Q: The target is a bacterial STAS domain-containing protein, and the site mixes glutamates and glutamines with prolines and other nonpolar residues, many on loops. How does a nanobody satisfy the polar groups while covering the greasy ones?

Target: MTAALTWEKQGETLALNGELDRDTLLSFWNARQQQMSAVQTVDVSGLSHVDSAGLAMLVRLRGERPEAPFVLSGVSANLQMLMSLYGVEFEFSQNA

Starting nanobody, numbered sequentially like the target: EVQLLESGGGEVQPGGSLRLSCAASGFTVSRSFMSWYRQAPGKQREWVSTITYIGRTNYAESVKGRFTISRDNAKNTLYLQMSSLRAEDTAVYYCAAHSLVSSPGSHKRYWGQGTLVTVKP

The two are predicted to dock like this:
């Protein structure tokens, strides 16, 4: 069973869970202005799947926050491979 | 103890250049977000530029193409190269650091005392 995208904000950490792809990303994208307020860490350890559209969303979210970009935590080996394929670098938290 | 000490401010003619420095101690600049802010008389402090852990740089629209943020990790020092200066750039410039990335749950910002830049009319 494939989970939809869900998210939870606790303090300055936003956790993304389920699938982040072309078919699931729009609900978060539409909510991003409120949900990204004061966020400093996006925890992606709960993502079971990310495609190139999902990665592009993360890149755009970072670009909307030039003063204090968020860091990622919990990056899977598969997501890091996808980032390498597309030449994307993110600031990573070391407290995965 | 974390300390930030700015230097390099002064008076300059329009179109001139200055390089600001921010010597850091008590933490490592390459493991922090480092930023420059400025505050003109009677105005709120405004963000100028940020350099991230991996060396990505971002600029406020008002300074893009004229200012360059950089760091020297061996000297533990942050820089702001300012060129094509205008009267509107007159302000006290502040160096700022975010809490170290290894301190989860702590997002305290550290500030220097500032260095004055005056662009004469």
């Amino acid at each position: 069973m494939t989970a939809a995208l869900t998210w939870e904000k606790q303090g300055e950490t936003l956790a993304l869970n389920g699938e982040l792809d072309r078919d699931t990303l729009l609900s978060f994208w539409n909510a991003r202005q409120q949900q990204m307020s004061a966020v400093q860490t996006v925890d992606v350890s709960g993502l079971s799947h990310v495609d190139s559209a999902g990665l592009a969303m993360l890149v755009r979210l970072r670009g909307e926050r030039p003063e204090a970009p968020f860091v990622l935590s919990g990056v899977s080996a598969n997501l890091q491979m996808l980032m390498s394929l597309y030449g994307v670098e993110f600031e990573f938290s070391q407290n995965a | 103890e974390v300390q930030l000490l700015e230097s390099g401010g002064g008076e300059v003619q329009p179109g001139g250049s200055l390089r600001l420095s921010c010597a850091a101690s008590g933490f490592t600049v390459s493991r922090s977000f480092m930023s420059w802010y400025r505050q003109a008389p009677g105005k709120q402090r405004e963000w100028v530029s940020t350099i991230t852990y991996i060396g990505r740089t971002n600029y406020a629209e008002s300074v893009k193409g004229r200012f360059t943020i950089s760091r020297d990790n061996a000297k533990n020092t942050l820089y702001l190269q300012m060129s094509s200066l205008r009267a509107e750039d007159t302000a006290v410039y502040y160096c700022a650091a975010h809490s170290l990335v290894s301190s989860p749950g702590s997002h305290k910002r550290y500030w220097g005392q500032g260095t004055l830049v005056t662009v004469k009319p």

A: It needs to fit both shape and chemistry, since burying a polar group without a partner is costly. All structures and binding outcomes here are predictions from modeled complexes, not measurements.

Q: In the binder's CDR1, R31 only grazes target Q94. Should R31K bind worse than the starting design?

A: No, it should bind about the same. Lysine grazes the same residue, suggesting that either cation suits this marginal contact. The starting design stays.

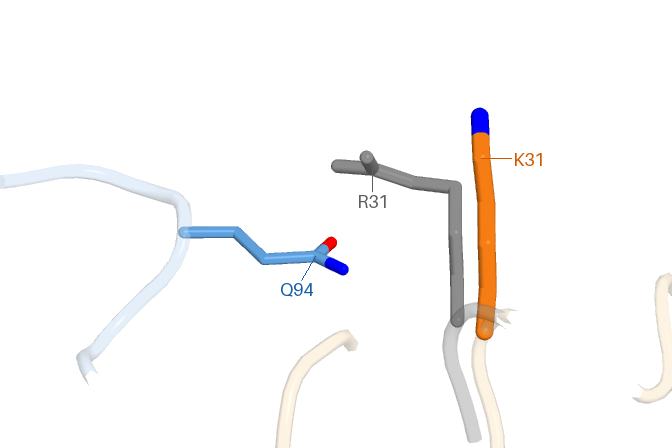
R31K beside target Q94, with the old side chain gray, the new one orange and target residues blue. These views use one predicted model apiece and draw its polar contacts as dashes; the text follows the consensus of the predictions, so the two can differ.

Q: Binder N58, in CDR2, rests against target P66 and hydrogen-bonds to its backbone. How does N58W compare?

A: It falls far short in predicted affinity, with no reliable docking arrangement. The bulky indole probably cannot reproduce the small amide's backbone bond.

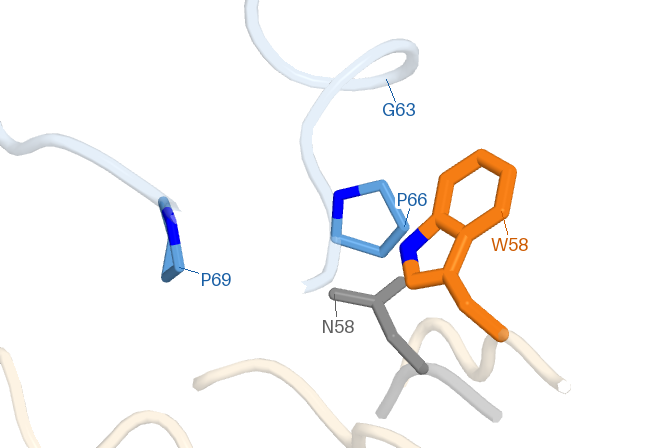
N58W with target G63, P66 and P69.

Q: Binder R56, also in CDR2, forms a salt bridge with target E91 and lies against the like-charged target R62. Does R56K improve or worsen binding?

A: It greatly worsens predicted binding, and the complex becomes uncertain. Lysine keeps the charge, so arginine's reach or its broad guanidinium group may be what matters.

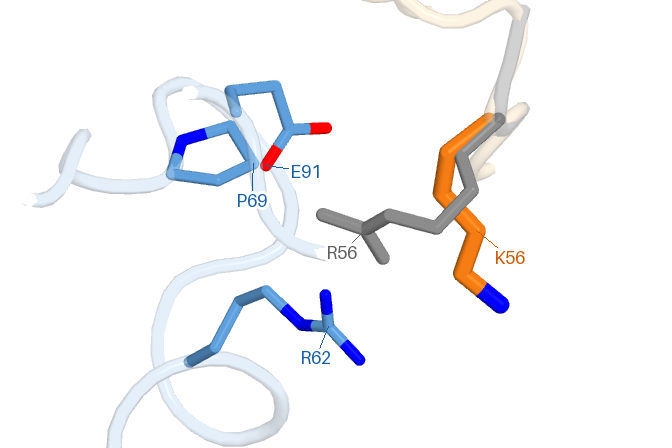
R56K overlaid on the earlier pose, with target R62, P69 and E91.

Q: Binder S102, in CDR3, has no consistent target contact. Is S102G an improvement?

A: No, modeled binding is about level, so serine stays. Glycine brushes target Q94, while binder T50 and T52 lose their packing on target E67 and P69, apparently at little cost.

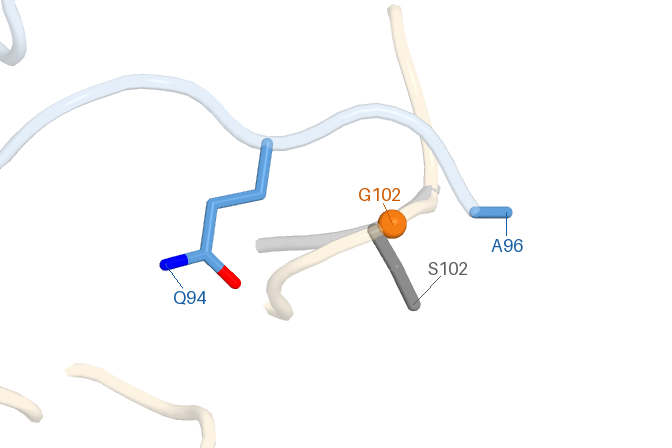
S102G with target Q94 and A96.

Q: Binder F33, in CDR1, covers target A68 and P69, while Y53, in CDR2, meets target V71 and E91. Should F33N/Y53F bind worse?

A: Yes, far worse in the prediction, with no dependable placement. Losing the nonpolar cover of F33 is a plausible cause, but this mutant cannot separate the two mutations.

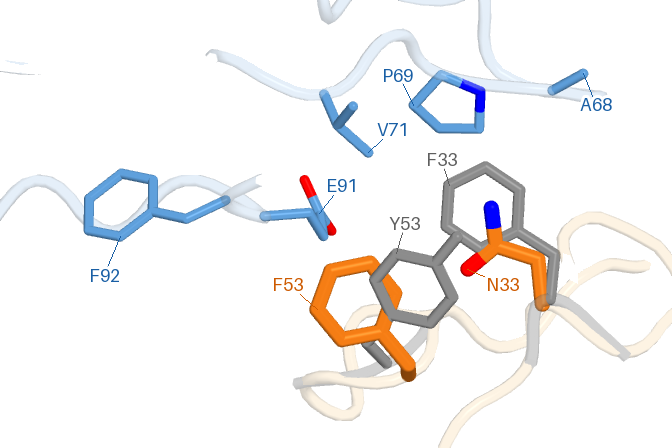
F33N/Y53F overlaid on the earlier pose, with target A68, P69, V71, E91 and F92.

Q: Binder T50, in CDR2, touches target E67 and hydrogen-bonds to its backbone. Where does T50Y stand?

A: Far below the best design so far in computed binding, and its position on the target is unresolved. Tyrosine is probably too large where threonine approaches the backbone so closely.

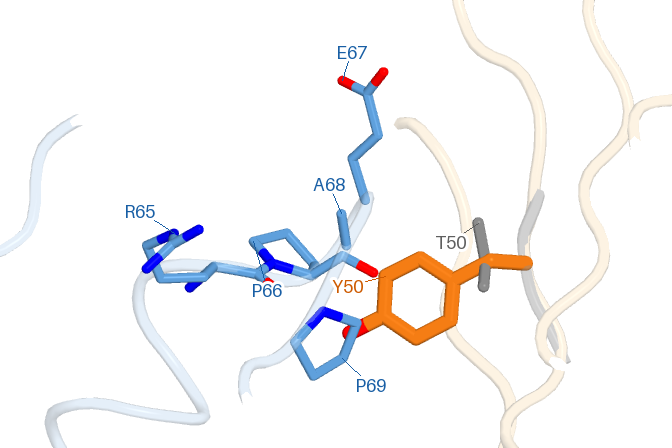
T50Y overlaid on the earlier pose, with target R65 through P69.

Q: Does R56N, at the binder's bridge to target E91, help or hurt?

A: It is predicted to hurt badly, leaving no convincing complex. A short, neutral amide presumably cannot replace the salt bridge.

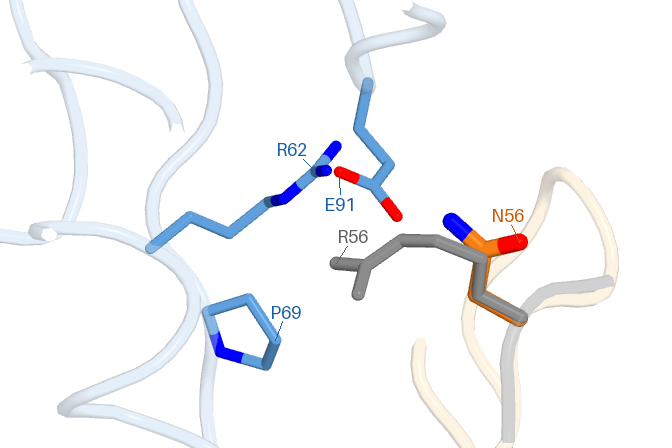
R56N overlaid on the earlier pose, with target R62, P69 and E91.

Q: Is Y53M, replacing the binder's ring against target V71 and E91, an improvement?

A: Yes, a predicted improvement, and it is carried forward. Methionine keeps both contacts, although binder T50 and T52 stop packing against target E67 and P69. A flexible chain may fit better, but the contacts alone do not explain the gain.

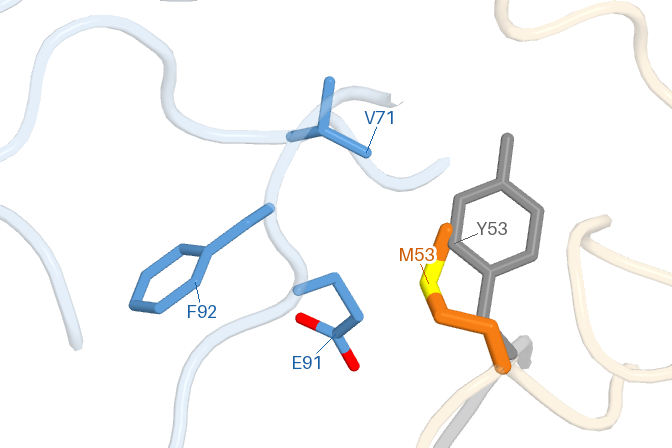
Y53M with target V71, E91 and F92.

Q: Binder R31 now leans on target Q94. H107, in CDR3, contacts target E12 and Q40, hydrogen-bonding to the glutamate through both backbone and side chain. Should R31K/H107Y bind worse?

A: Yes, it is expected to, and is dropped. Lysine only skims target Q94, and tyrosine keeps the packing without the hydrogen bonds. Their loss is the likelier cause, as R31K alone is neutral in the starting design.

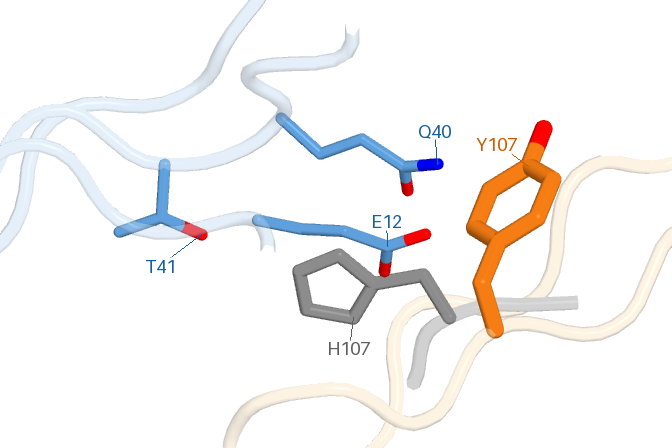
H107Y with target E12, Q40 and T41.

Q: Binder S35, in CDR1, just reaches target E67. How does S35K compare?

A: It closely matches the best design so far in predicted affinity and is not kept. Lysine bonds to the backbone of target E67, and binder T50 meets target P69. Binder Y37 and M53 lose packing on target E67 and E91, perhaps cancelling those gains.

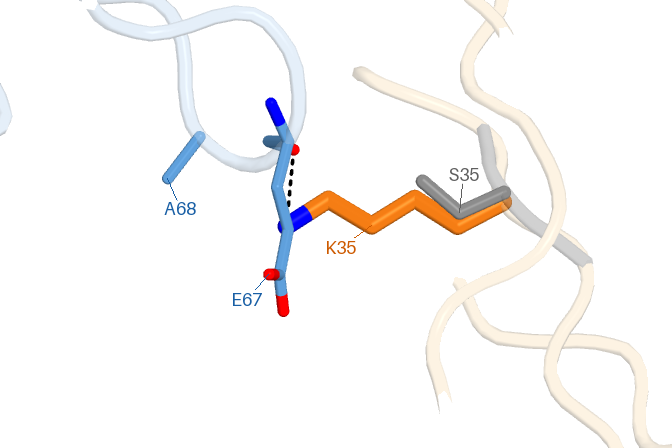
S35K with target E67 and A68.

Q: Binder S106, in CDR3, lacks a regular partner. Does S106H improve or worsen binding?

A: Neither; the prediction is neutral, and serine remains. Histidine hardly reaches target E12, probably too lightly to matter.

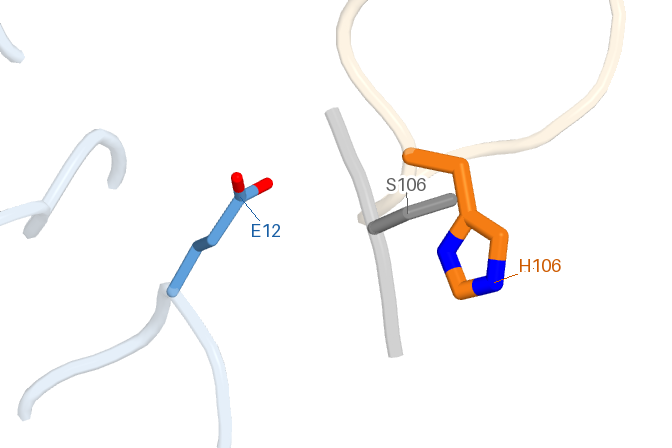
S106H with target E12.

Q: Is R56A, trimming the binder side chain that meets target R62 and E91, an improvement?

A: No, a large predicted regression, without a trustworthy pose. Any relief of repulsion from target R62 seems outweighed. With lysine and asparagine also failing, the bridge appears to need arginine's shape as well as its charge.

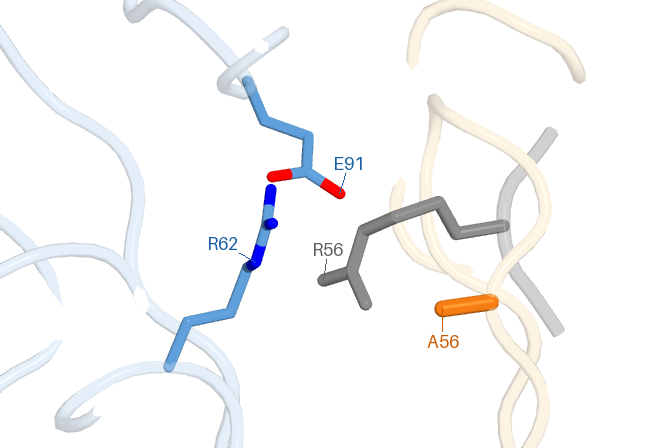
R56A with target R62 and E91.

Q: Binder H107 still bonds to target E12 and touches target Q40. Should H107I bind worse?

A: Yes, its modeled binding is worse. Isoleucine retains only the packing against target Q40, again suggesting that the bonds to the glutamate matter in this design.

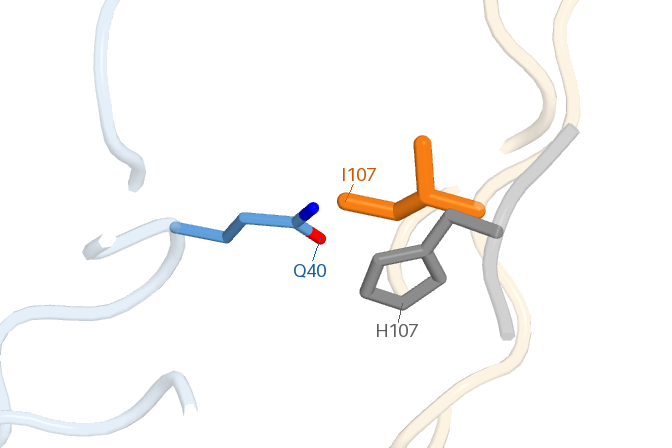
H107I with target Q40, the old binder overlaid on the new pose.

Q: Binder H98, in CDR3, touches and hydrogen-bonds to target Q40. How does H98R compare?

A: It outperforms the best design so far in the prediction and takes its place. Arginine still lies against target Q40, but its hydrogen bond goes to the backbone of target P69. Its longer reach probably supplies a firmer anchor.

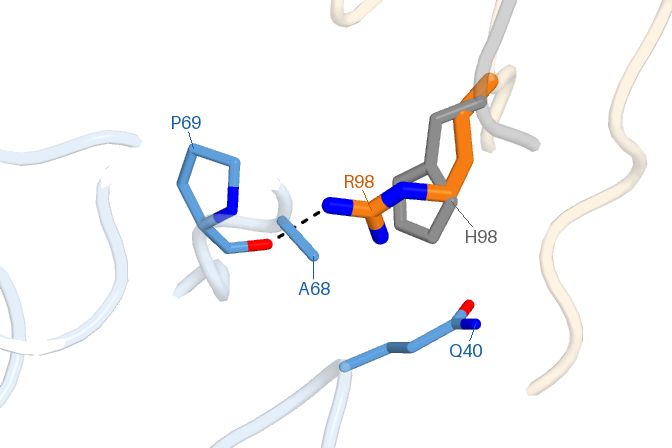
H98R with target Q40, A68 and P69.

Q: Binder F33 now spans target P69, V71 and E91. Does F33V help or hurt?

A: Neither, by the computed result, so phenylalanine stays. Valine holds only target P69, but binder M53 gains packing on target V71 and the backbone of binder G105 bonds to target T41, possibly compensating.

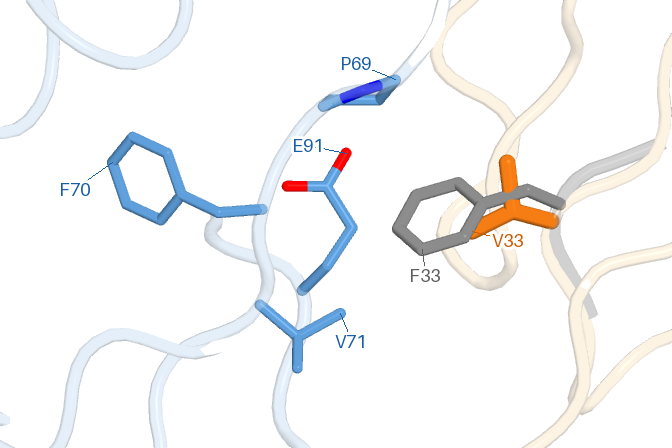
F33V with target P69, F70, V71 and E91.

Q: With R98 in place, binder H107 touches and hydrogen-bonds to target Q40. Is H107I an improvement here?

A: No, predicted binding is neither better nor worse, and histidine stays. Isoleucine rests on target Q40, while binder R98 shifts its packing from there to target A68. Histidine now has no bonds to target E12 to lose, which may explain why the earlier penalty disappears.

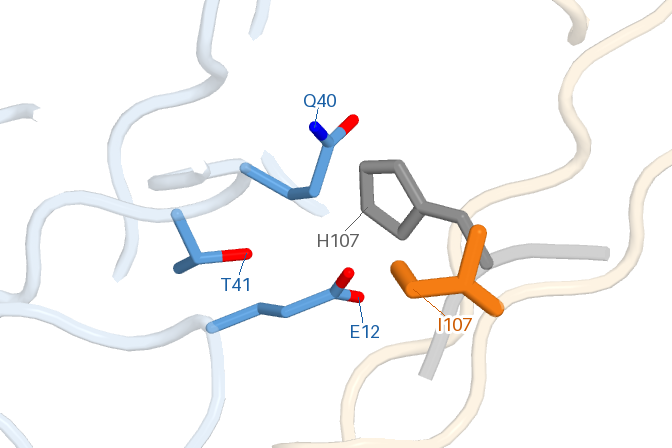
H107I with target E12, Q40 and T41.

Q: Binder T52, in CDR2, touches and hydrogen-bonds to target E91, as H107 does with target Q40. Should T52S/H107I bind worse?

A: No, it is predicted to bind better, and both mutations are kept. Serine preserves threonine's contacts, isoleucine and binder R98 pack as in the previous mutant, and binder R109 gains a salt bridge to target E12. Since H107I alone is neutral, T52S appears to make the difference, by itself or in combination, perhaps by letting the loops settle.

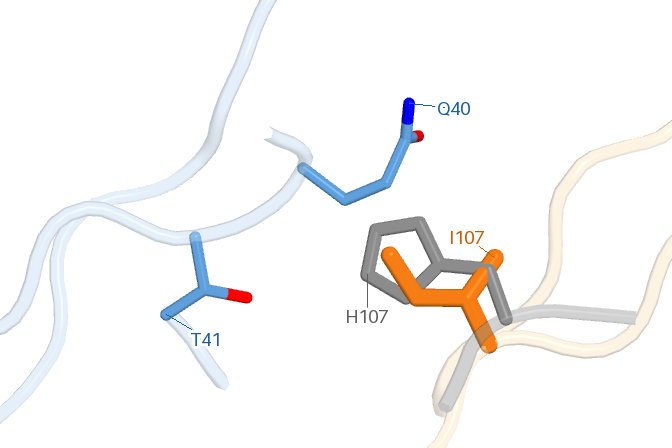
H107I with target Q40 and T41.

Q: Binder R31 now hydrogen-bonds to target Q94. How does R31K compare in this setting?

A: It is a close match in expected affinity, so arginine remains. The bond fades to a glancing contact, perhaps offset by binder S102 settling against target N95.

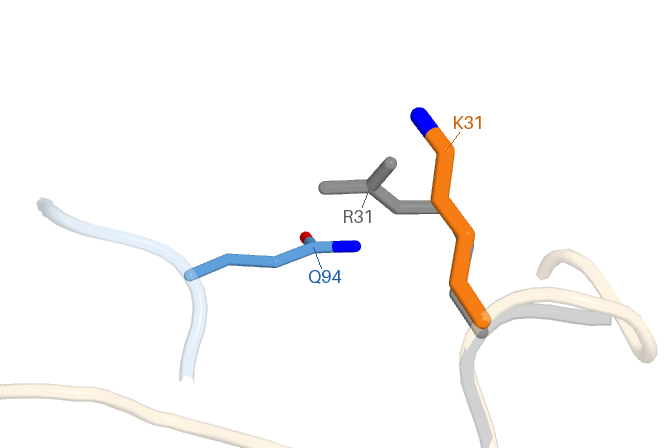
R31K with target Q94.

Q: Binder P104, in CDR3, makes no lasting target contact. Does P104K improve or worsen binding?

A: It improves predicted binding and is kept. Lysine only brushes target T41, S73 and S93. However, binder L100 packs against target S93, the backbone of binder S103 bonds to that same serine, and binder R31 bonds to the backbone of target N95. Removing proline's constraint may let the loop fit more closely.

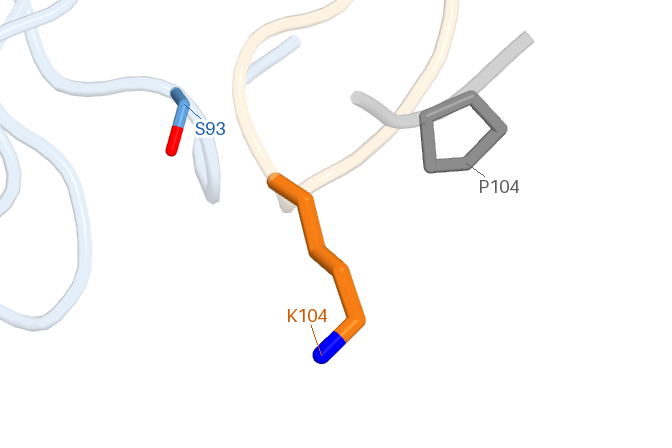
P104K with target S93, the old binder overlaid on the new pose.

Q: Which design is best overall?

A: The one carrying T52S/Y53M/H98R/P104K/H107I. It is predicted to bind far better than the start, with a confidently modeled interface.

Final sequence: EVQLLESGGGEVQPGGSLRLSCAASGFTVSRSFMSWYRQAPGKQREWVSTISMIGRTNYAESVKGRFTISRDNAKNTLYLQMSSLRAEDTAVYYCAARSLVSSKGSIKRYWGQGTLVTVKP

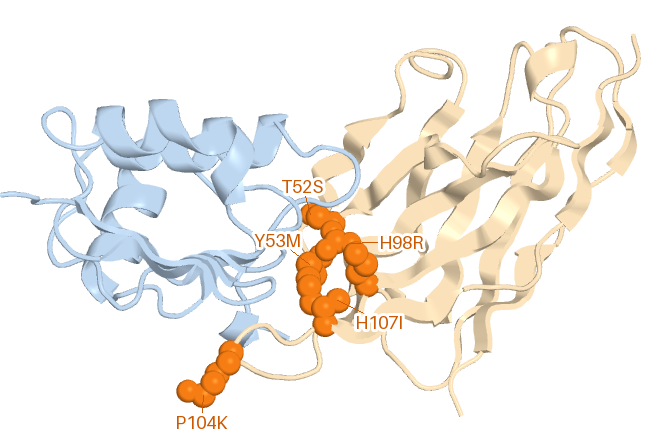
The final complex, with the target pale blue, the binder pale orange and side chains that differ from the start as orange spheres.

Q: What does this target want from a binder?

A: The predictions favor a precise polar fit in CDR2: arginine at 56 and a small hydroxyl at 52 for target E91, with compact T50 and N58 bonding to the backbone of target E67 and P66. Binder Y37 and W47 also meet that loop, though neither is varied. Beside these, nonpolar side chains suit binder positions 33 and 53, with methionine preferred over tyrosine at 53.

In CDR3, they favor arginine at 98, reaching the backbone of target P69, and lysine over proline at 104, with neighboring residues engaging target S93. Isoleucine suits 107 in the designs carrying R98. They argue against replacing binder R56, putting large aromatics at 50 or 58, or giving up hydrogen bonds to target E12 with nothing in return.